# Editing a minibinder against a Tox-MPTase3 domain-containing protein

The target was a Tox-MPTase3 domain-containing protein from Alphaproteobacteria.

Target sequence, possibly a single domain: MIISAADQTRYPRFTRYVRRSLPSIANIASMRRAFRRYAQMNSTTLRRALAWGNQPTLNITAIASPAGSFINGEFTPNSSSNEIRLNEILVTAYENGTPAHLAFTRNAAGQRMPRVGVTILHELVHWGDDQDGVDYPGEEGELFEQAVYGRNTEG

Starting binder sequence: MKYTEEDLKKAKVLALYLSEDEEEGIEDFETIKELMKKGELTFQDFYEGARETLGIDITESTLSELAQ

Predicted complex (target, then binder):
């Protein structure tokens, strides 16, 4: 994954997480199976996408929301197919460790994990499934979350 | 950085902990071991990735104890 130099300076803890920790999940068979099933990504593609310095780019930005709904992240096929947008509010919450409800979510077993990590992997499912330029946003990402975390973390 | 035999033992325990069965955990550990030998993965990166991404609650001290 690619993070801009400015964002690396602004979010050093988040950058370390993406660079060092997040790629390691490709070494877990259940994660490889979930990405294979819901994102049509084989192990080579998954490892390449998570590896530091390869696309997609994580664009940390304000995400406009109609009618005040909060959007954690998004992926737009065709026009921005090499980019995953992350809500800067979530990245800031992870960086600072607060507020807890933005920094963290829970799996079905009640174990705590970074909300930004769940968001990245959810949007990566849509990035991987973008074979024909047609995607049903949230549906495959929700099935991925159910398989990996035992629940839809966003409800 | 270099890896230690202790790090390899902890990585094996963690891979087995994360797997659905022993065969899957051993297969994953063989890949993890190769990456660690190449310097492409540290035990700390693997442990932190599992803890911070997947929400595991096993402690490093428990992994060290089981790795004995």
């Amino acid at each position: 994954m690619i993070i801009s130099a400015a964002d690396q300076t602004r979010y050093p803890r988040f950058t370390r997480y993406v660079r060092r920790s997040l790629p390691s999940i490709a070494n877990i068979a259940s994660m490889r199976r979930a990405f294979r099933r819901y994102a049509q990504m084989n192990s080579t593609t998954l490892r390449r996408a998570l590896a530091w310095g390869n696309q997609p780019t994580l664009n940390i930005t304000a995400i406009a929301s109609p009618a005040g709904s909060f959007i954690n992240g998004e992926f737009t096929p065709n026009s921005s197919s090499n980019e995953i947008r992350l809500n800067e509010i979530l990245v800031t919450a992870y960086e600072n460790g607060t507020p807890a409800h933005l920094a963290f979510t829970r799996n079905a077993a009640g174990q705590r994990m970074p909300r930004v990590g769940v968001t990245i992997l959810h949007e990566l499912v849509h990035w991987g499934d973008d074979q024909d330029g047609v995607d049903y946003p949230g549906e495959e990402g929700e099935l991925f979350e159910q398989a990996v975390y035992g629940r839809n973390t966003e409800g | 950085m270099k890896y230690t035999e202790e790090d390899l033992k902890k990585a094996k325990v963690l891979a087995l902990y994360l797997s659905e069965d022993e065969e899957e955990g051993i297969e994953d550990f063989e890949t993890i071991k190769e990456l660690m030998k190449k310097g492409e993965l540290t035990f700390q990166d693997f442990y932190e990735g599992a803890r911070e991404t997947l929400g595991i609650d096993i402690t490093e001290s428990t992994l060290s104890e089981l790795a004995q």

All structures and changes in binding were computed predictions, not laboratory measurements.

## Leu18Phe, Glu24Asp and Glu52Lys

In the starting binder, the first working design, Leu18 (helix 1) touched target Ile28, Glu24 (helix 2) met target Ala29 and Arg33, and Glu52 (helix 3) contacted target Tyr17, Tyr94 and Pro114. In this candidate, predicted binding was far weaker. No reliable pose emerged; shortening one acid and reversing another's charge may have disrupted polar contacts.

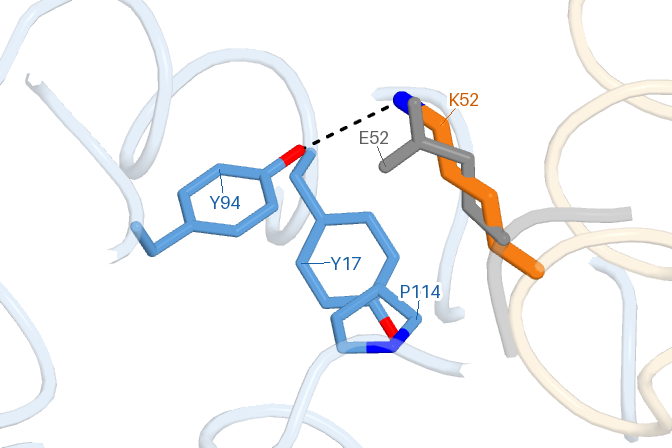
Glu52Lys, with the old side chain gray, the new one orange, and target Tyr17, Tyr94 and Pro114 blue. Throughout, dashed lines are the polar contacts of just the one model drawn; some don't hold up in repeat predictions, and the text doesn't count them.

## Thr53Ala

Thr53, in binder helix 3, hydrogen-bonded to target Tyr17 and lay against target Ile25. With alanine, the binder was expected to bind far less avidly than the working design. Ala53 kept the Ile25 contact and gained a backbone hydrogen bond to target Tyr149, but the Tyr17 bond disappeared and binder Phe46 left target Ile28. Threonine's hydroxyl and shape probably both mattered.

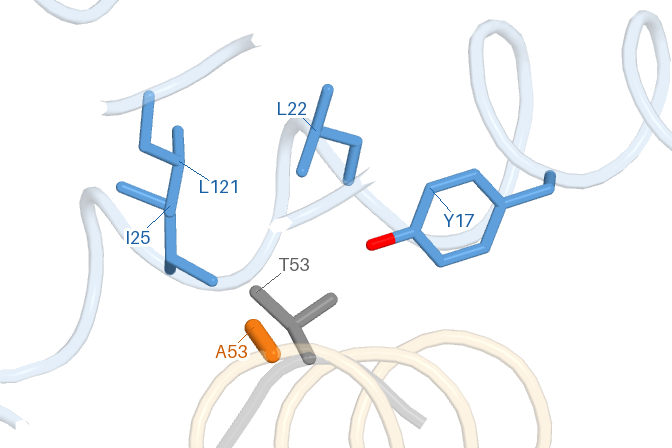
Thr53Ala beside target Tyr17, Leu22, Ile25 and Leu121.

## Glu24Phe, Gly49Gln and Gly55Phe

Binder Glu24 formed a salt bridge with target Arg33, Gly49 (helix 3) grazed target Ser21, Ser24 and Ile25, and the loop backbone at Gly55 hydrogen-bonded to target Gln111. The edits were predicted to weaken the complex greatly. The candidate's placement was uncertain, perhaps reflecting a lost charge pair or crowding where the glycines had been.

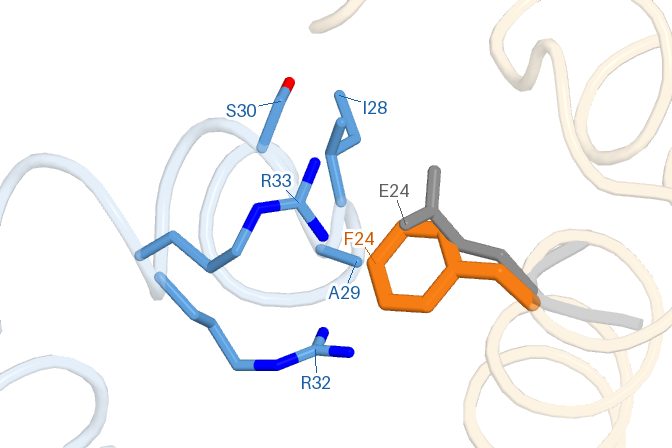
Glu24Phe laid onto the earlier pose, near target Ala29, Arg32 and Arg33.

## Leu35Gln, Arg51Val and Asp57Glu

All three binder residues made only glancing contact: Leu35 (helix 2) with target Asn27 and Arg47, Arg51 (helix 3) with target Arg112, and Asp57 (helix 4) with target Gln111. The edits boosted predicted binding and entered the working design. Gln35 hydrogen-bonded to Asn27 and Glu57 packed against Gln111, while Val51 stayed marginal. The new amide and longer acid plausibly helped, though neither was tested alone.

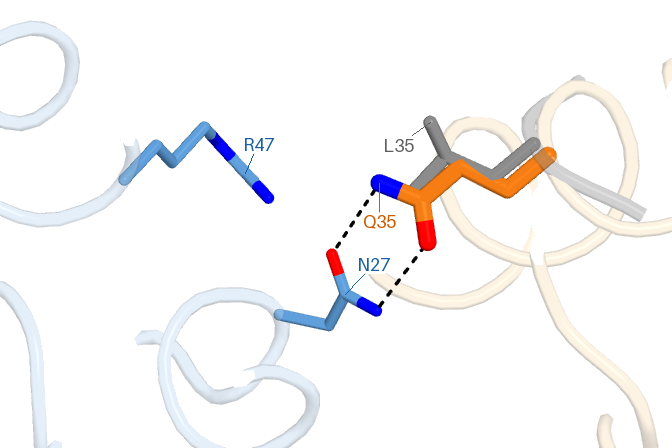
Leu35Gln with target Asn27 and Arg47.

## Asp28Gln

Asp28, in binder helix 2, touched target Ile28 and Ala29, hydrogen-bonded to the latter's backbone and paired with target Arg32. In this candidate, modelled binding was far weaker than in the working design. No dependable pose remained, suggesting that a longer, neutral amide could not replace a short acid serving both backbone and arginine.

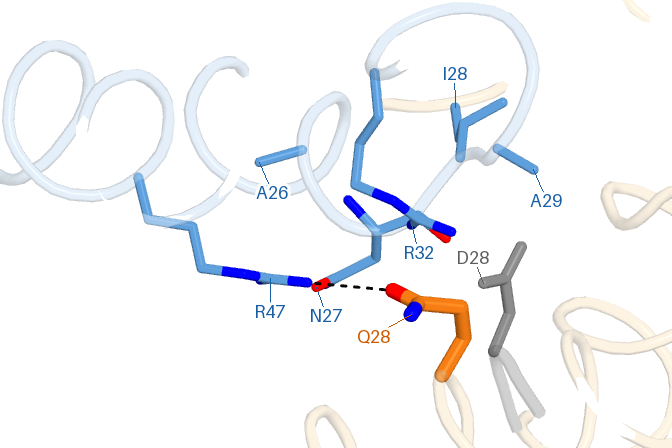
Asp28Gln near target Ile28, Ala29 and Arg32.

## Glu24Tyr, Gly49Asp and Ile56Tyr

Binder Glu24 contacted target Ala29 and Arg33, Gly49 skimmed target Ser21, Ser24 and Ile25, and Ile56 (helix 4) brushed target Gln111. The edited binder was expected to bind much less avidly. It could not be placed reliably; losing the salt bridge and filling the space beside Gly49 were again possible causes.

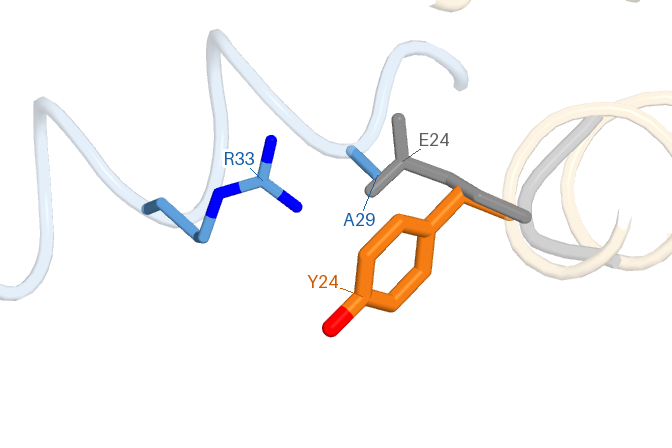
Glu24Tyr laid onto the earlier pose, beside target Ala29 and Arg33.

## Asp45Lys and Glu48Asp

In binder helix 3, Asp45 formed a salt bridge with target Arg20, and Glu48 lightly touched target Ser21. The pair of edits was predicted to weaken the complex severely. The pose was unresolved, but lysine facing arginine would likely turn attraction into repulsion.

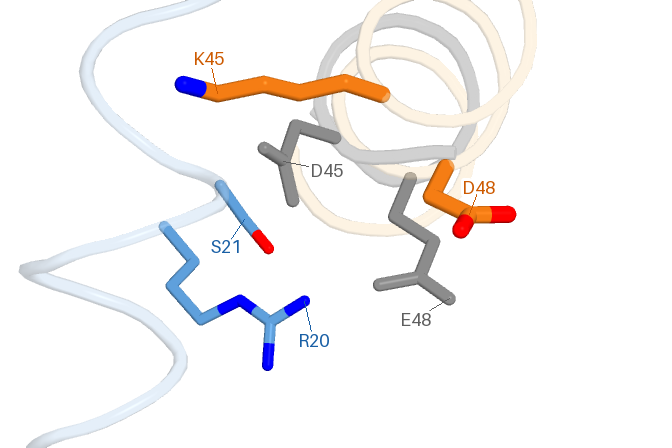
Asp45Lys and Glu48Asp with target Arg20 and Ser21.

## Glu24Ala and Thr53Ala

Binder Glu24 engaged target Ala29 and Arg33, while Thr53 met target Tyr17 and Ile25. Trimming both sharply reduced predicted binding. Ala24 made no lasting contact, and Ala53 again traded the Tyr17 hydrogen bond for a backbone bond to target Tyr149. New backbone bonds from binder Leu54 and Gly55 apparently could not compensate.

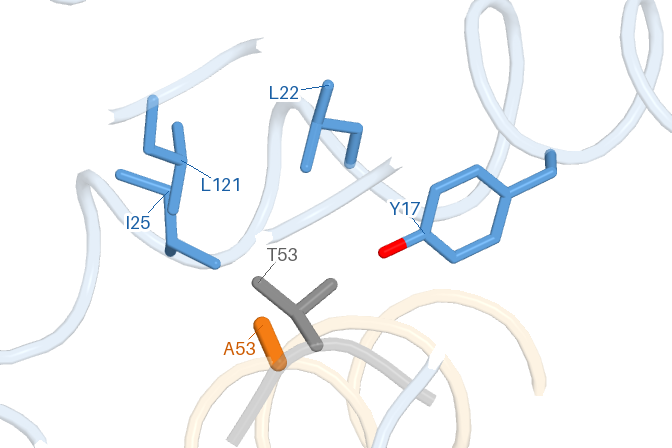
Thr53Ala among target Tyr17, Leu22, Ile25 and Leu121.

## Phe46His, Gly49Leu and Val51Trp

Along binder helix 3, Phe46 rested on target Ile28, Gly49 lay near target Ser24 and Ile25, and Val51 grazed target Arg112. In this candidate, the predicted association was far weaker. His46 kept Ile28 and hydrogen-bonded to Ser24, Leu49 pressed against Ser24 and Ile25, and Trp51 stayed peripheral. Binder Asp28, Thr53 and Glu57 lost packing, so the added bulk may have unseated them.

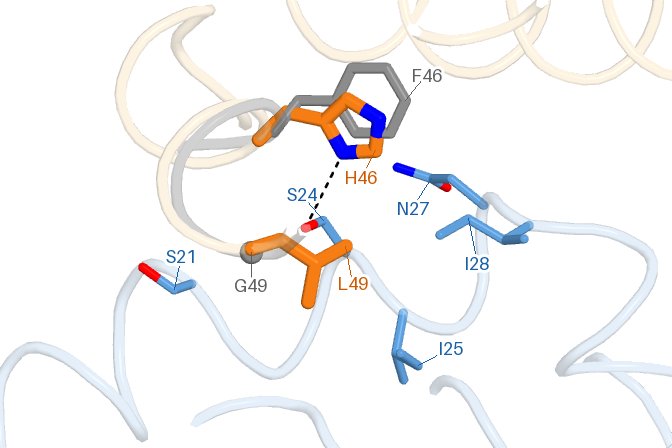
Gly49Leu and Phe46His near target Ser24, Ile25 and Ile28.

## Glu6Lys and Gln35Leu

Binder Glu6 (helix 1) had no stable target contact, whereas Gln35 hydrogen-bonded to target Asn27. This candidate was expected to bind far less avidly than the working design. Lys6 remained unengaged and Leu35 lost the bond. That pointed to the amide's value, although an effect of the charge reversal could not be excluded.

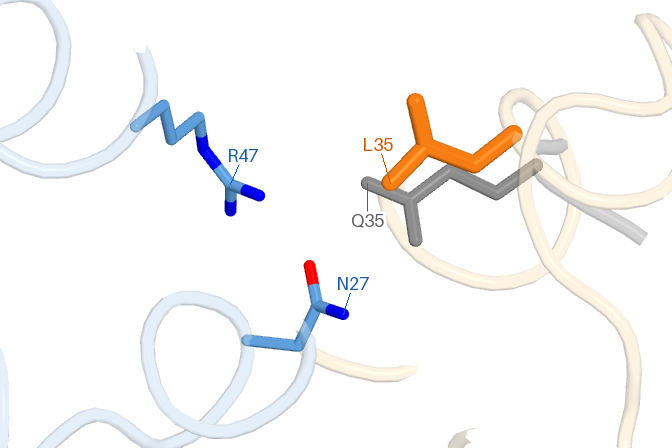
Gln35Leu with target Asn27 and Arg47.

## Ile58Lys

Ile58, in binder helix 4, made no consistent contact with the target. Lysine was predicted to strengthen the complex and was carried forward. Lys58 packed against target Gln111, with a backbone hydrogen bond to it, so a flexible, polar residue seemed to suit this spot even without a salt bridge. Elsewhere, binder Glu48 gained a hydrogen bond to target Ser21, and Glu52 lost its bond to target Tyr94.

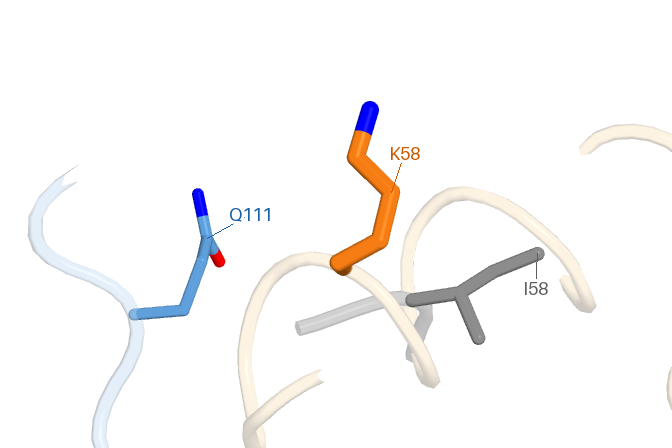
Ile58Lys beside target Gln111, with the old binder laid onto the new pose.

## Glu20Gly, Gln35Val and Leu54Tyr

The binder's loop residue Glu20 paired with target Arg33, Gln35 bonded to target Asn27, and Leu54 (helix 3) skimmed target Asn107, Gln111 and Met113. The edits greatly reduced computed binding. Tyr54 reached target Ile28 and Ser30, but Gly20 and Val35 disengaged, and binder Leu18 left Ile28. The lost polar pairings probably outweighed the gains.

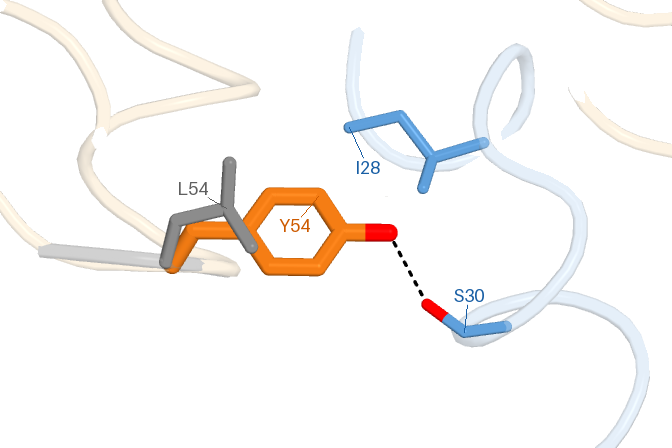
Leu54Tyr with target Ile28 and Ser30.

## Ile32Tyr, Glu52Leu and Thr53Ile

Binder Ile32 (helix 2) touched target Asn27, and Thr53 now lay against target Ile28 and Met31. Binder Glu52 sat among target Ile25, Gly117 and Leu121, hydrogen-bonding to target Tyr17, Tyr149 and the Val118 backbone. In this candidate, predicted binding was weaker than in the working design. Leu52 packed against Gly117, Val118 and Leu121, Ile53 added Ile25, and Tyr32 lost contact. That loss, or threonine's missing hydroxyl, may have been responsible.

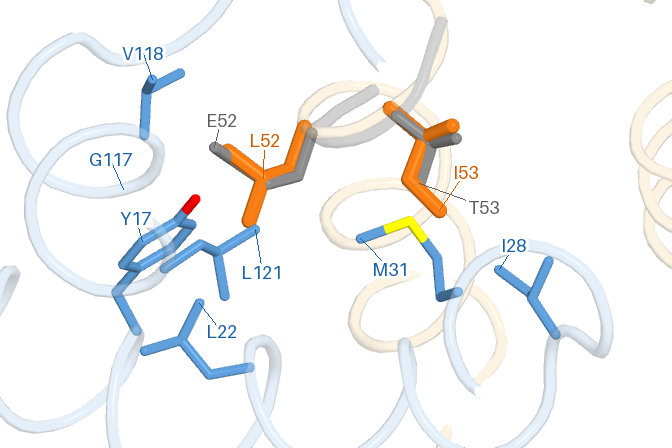
Glu52Leu and Thr53Ile near target Ile28, Met31, Gly117, Val118 and Leu121.

## Glu20Gln, Glu48Ile and Glu52Phe

Binder Glu20 and Glu48 formed salt bridges with target Arg33 and Arg16, respectively, and Glu52 occupied the site by target Leu121. The edited binder was expected to bind much less avidly. Both bridges vanished, Ile48 met target Tyr17 and Ser21, and Phe52 lay against target Tyr17, Tyr94, Pro114 and Gly117. Nonpolar packing apparently did not repay the lost charges.

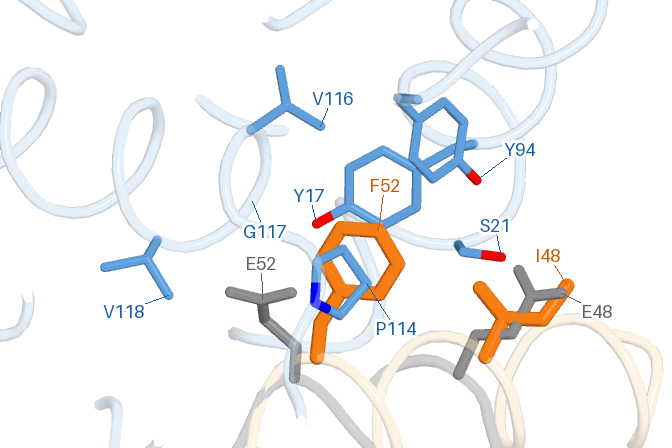
Glu52Phe and Glu48Ile with target Tyr17, Ser21, Tyr94 and Pro114.

## Leu41Trp and Thr53Ile

Leu41, in a binder loop, brushed target Arg20, Ser24 and Asn27, while Thr53 rested on target Ile28 and Met31. These edits were predicted to weaken the complex greatly. Trp41 covered target Arg20 and Pro23, and Ile53 added target Ile25. However, binder Gly49 lost its backbone bond to target Ser24 and Glu57 left target Gln111, suggesting that the larger residues shifted the fit.

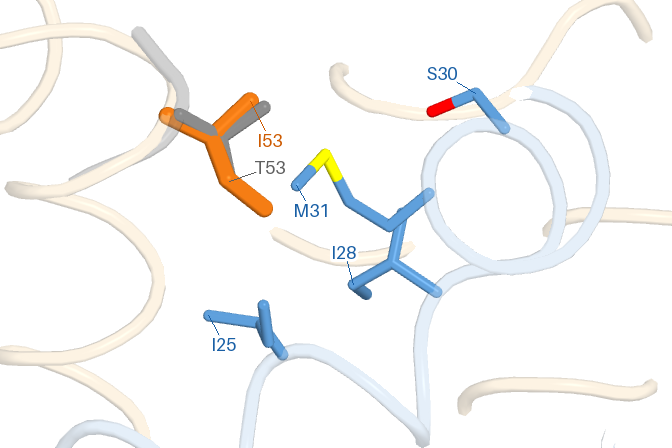
Thr53Ile beside target Ile25, Ile28, Ser30 and Met31.

## Gly49Leu, Thr53Trp and Glu57Tyr

Binder Gly49 made a backbone hydrogen bond to target Ser24, Thr53 touched target Ile28 and Met31, and Glu57 formed a salt bridge with target Arg112. Replacing them sharply reduced predicted binding. No trustworthy pose was found, plausibly because of crowding along helix 3 and the missing acid.

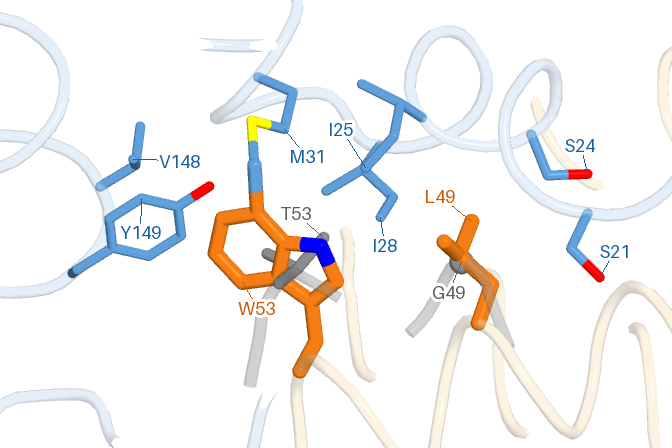
Thr53Trp and Gly49Leu near target Ser24, Ile25, Ile28 and Met31.

## Glu52Leu and Glu65Lys

Binder Glu52 hydrogen-bonded to target Tyr17 and Tyr149 amid largely nonpolar neighbours, while Glu65 (helix 4) had no regular target partner. In this candidate, predicted binding was stronger than in the working design, and both edits were kept. Leu52 nestled against target Gly117, Val118 and Leu121 and retained a backbone bond to Tyr149, though binder Gly49 lost its bond to target Ser24. Leucine may have avoided the cost of burying a charge. Lys65 stayed unengaged, but its contribution was not separated.

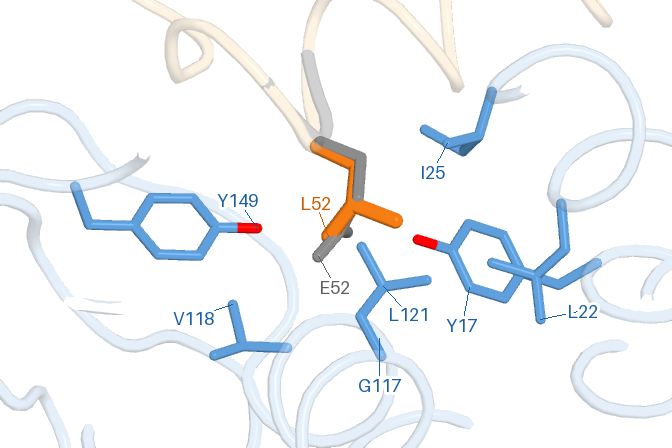
Glu52Leu among target Tyr17, Gly117, Val118, Leu121 and Tyr149.

## The resulting design

The overall best design carried Leu35Gln, Arg51Val, Glu52Leu, Asp57Glu, Ile58Lys and Glu65Lys, and was predicted to bind far better than the start.

Final sequence: MKYTEEDLKKAKVLALYLSEDEEEGIEDFETIKEQMKKGELTFQDFYEGAVLTLGIEKTESTLSKLAQ

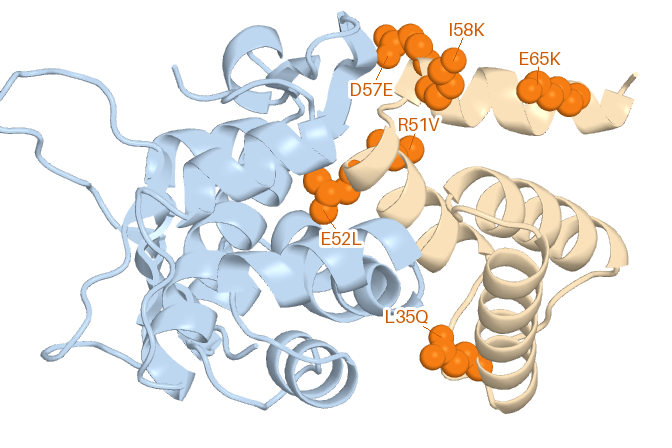
The final complex, with the target pale blue, the binder pale orange and side chains differing from the start as orange spheres.

## What the predictions favored

The predictions favored binder acids facing target arginines: Glu20 and Glu24 at Arg33, Asp28 at Arg32, Asp45 at Arg20 and Glu57 at Arg112. Of these, only Asp28 was tested alone.

Nonpolar packing came from binder Leu18 and Phe46 on target Ile28, Leu52 by target Val118 and Leu121, and Ile56 on target Phe104. Binder position 53 did best with modestly sized threonine, while polar Gln35 and Lys58 suited target Asn27 and Gln111, respectively.

The predictions argued against removing those acids, shrinking or enlarging Thr53, or giving Gly49 a side chain, although much of that evidence came from combined edits. Bulky replacements often gained local contacts while others were lost elsewhere.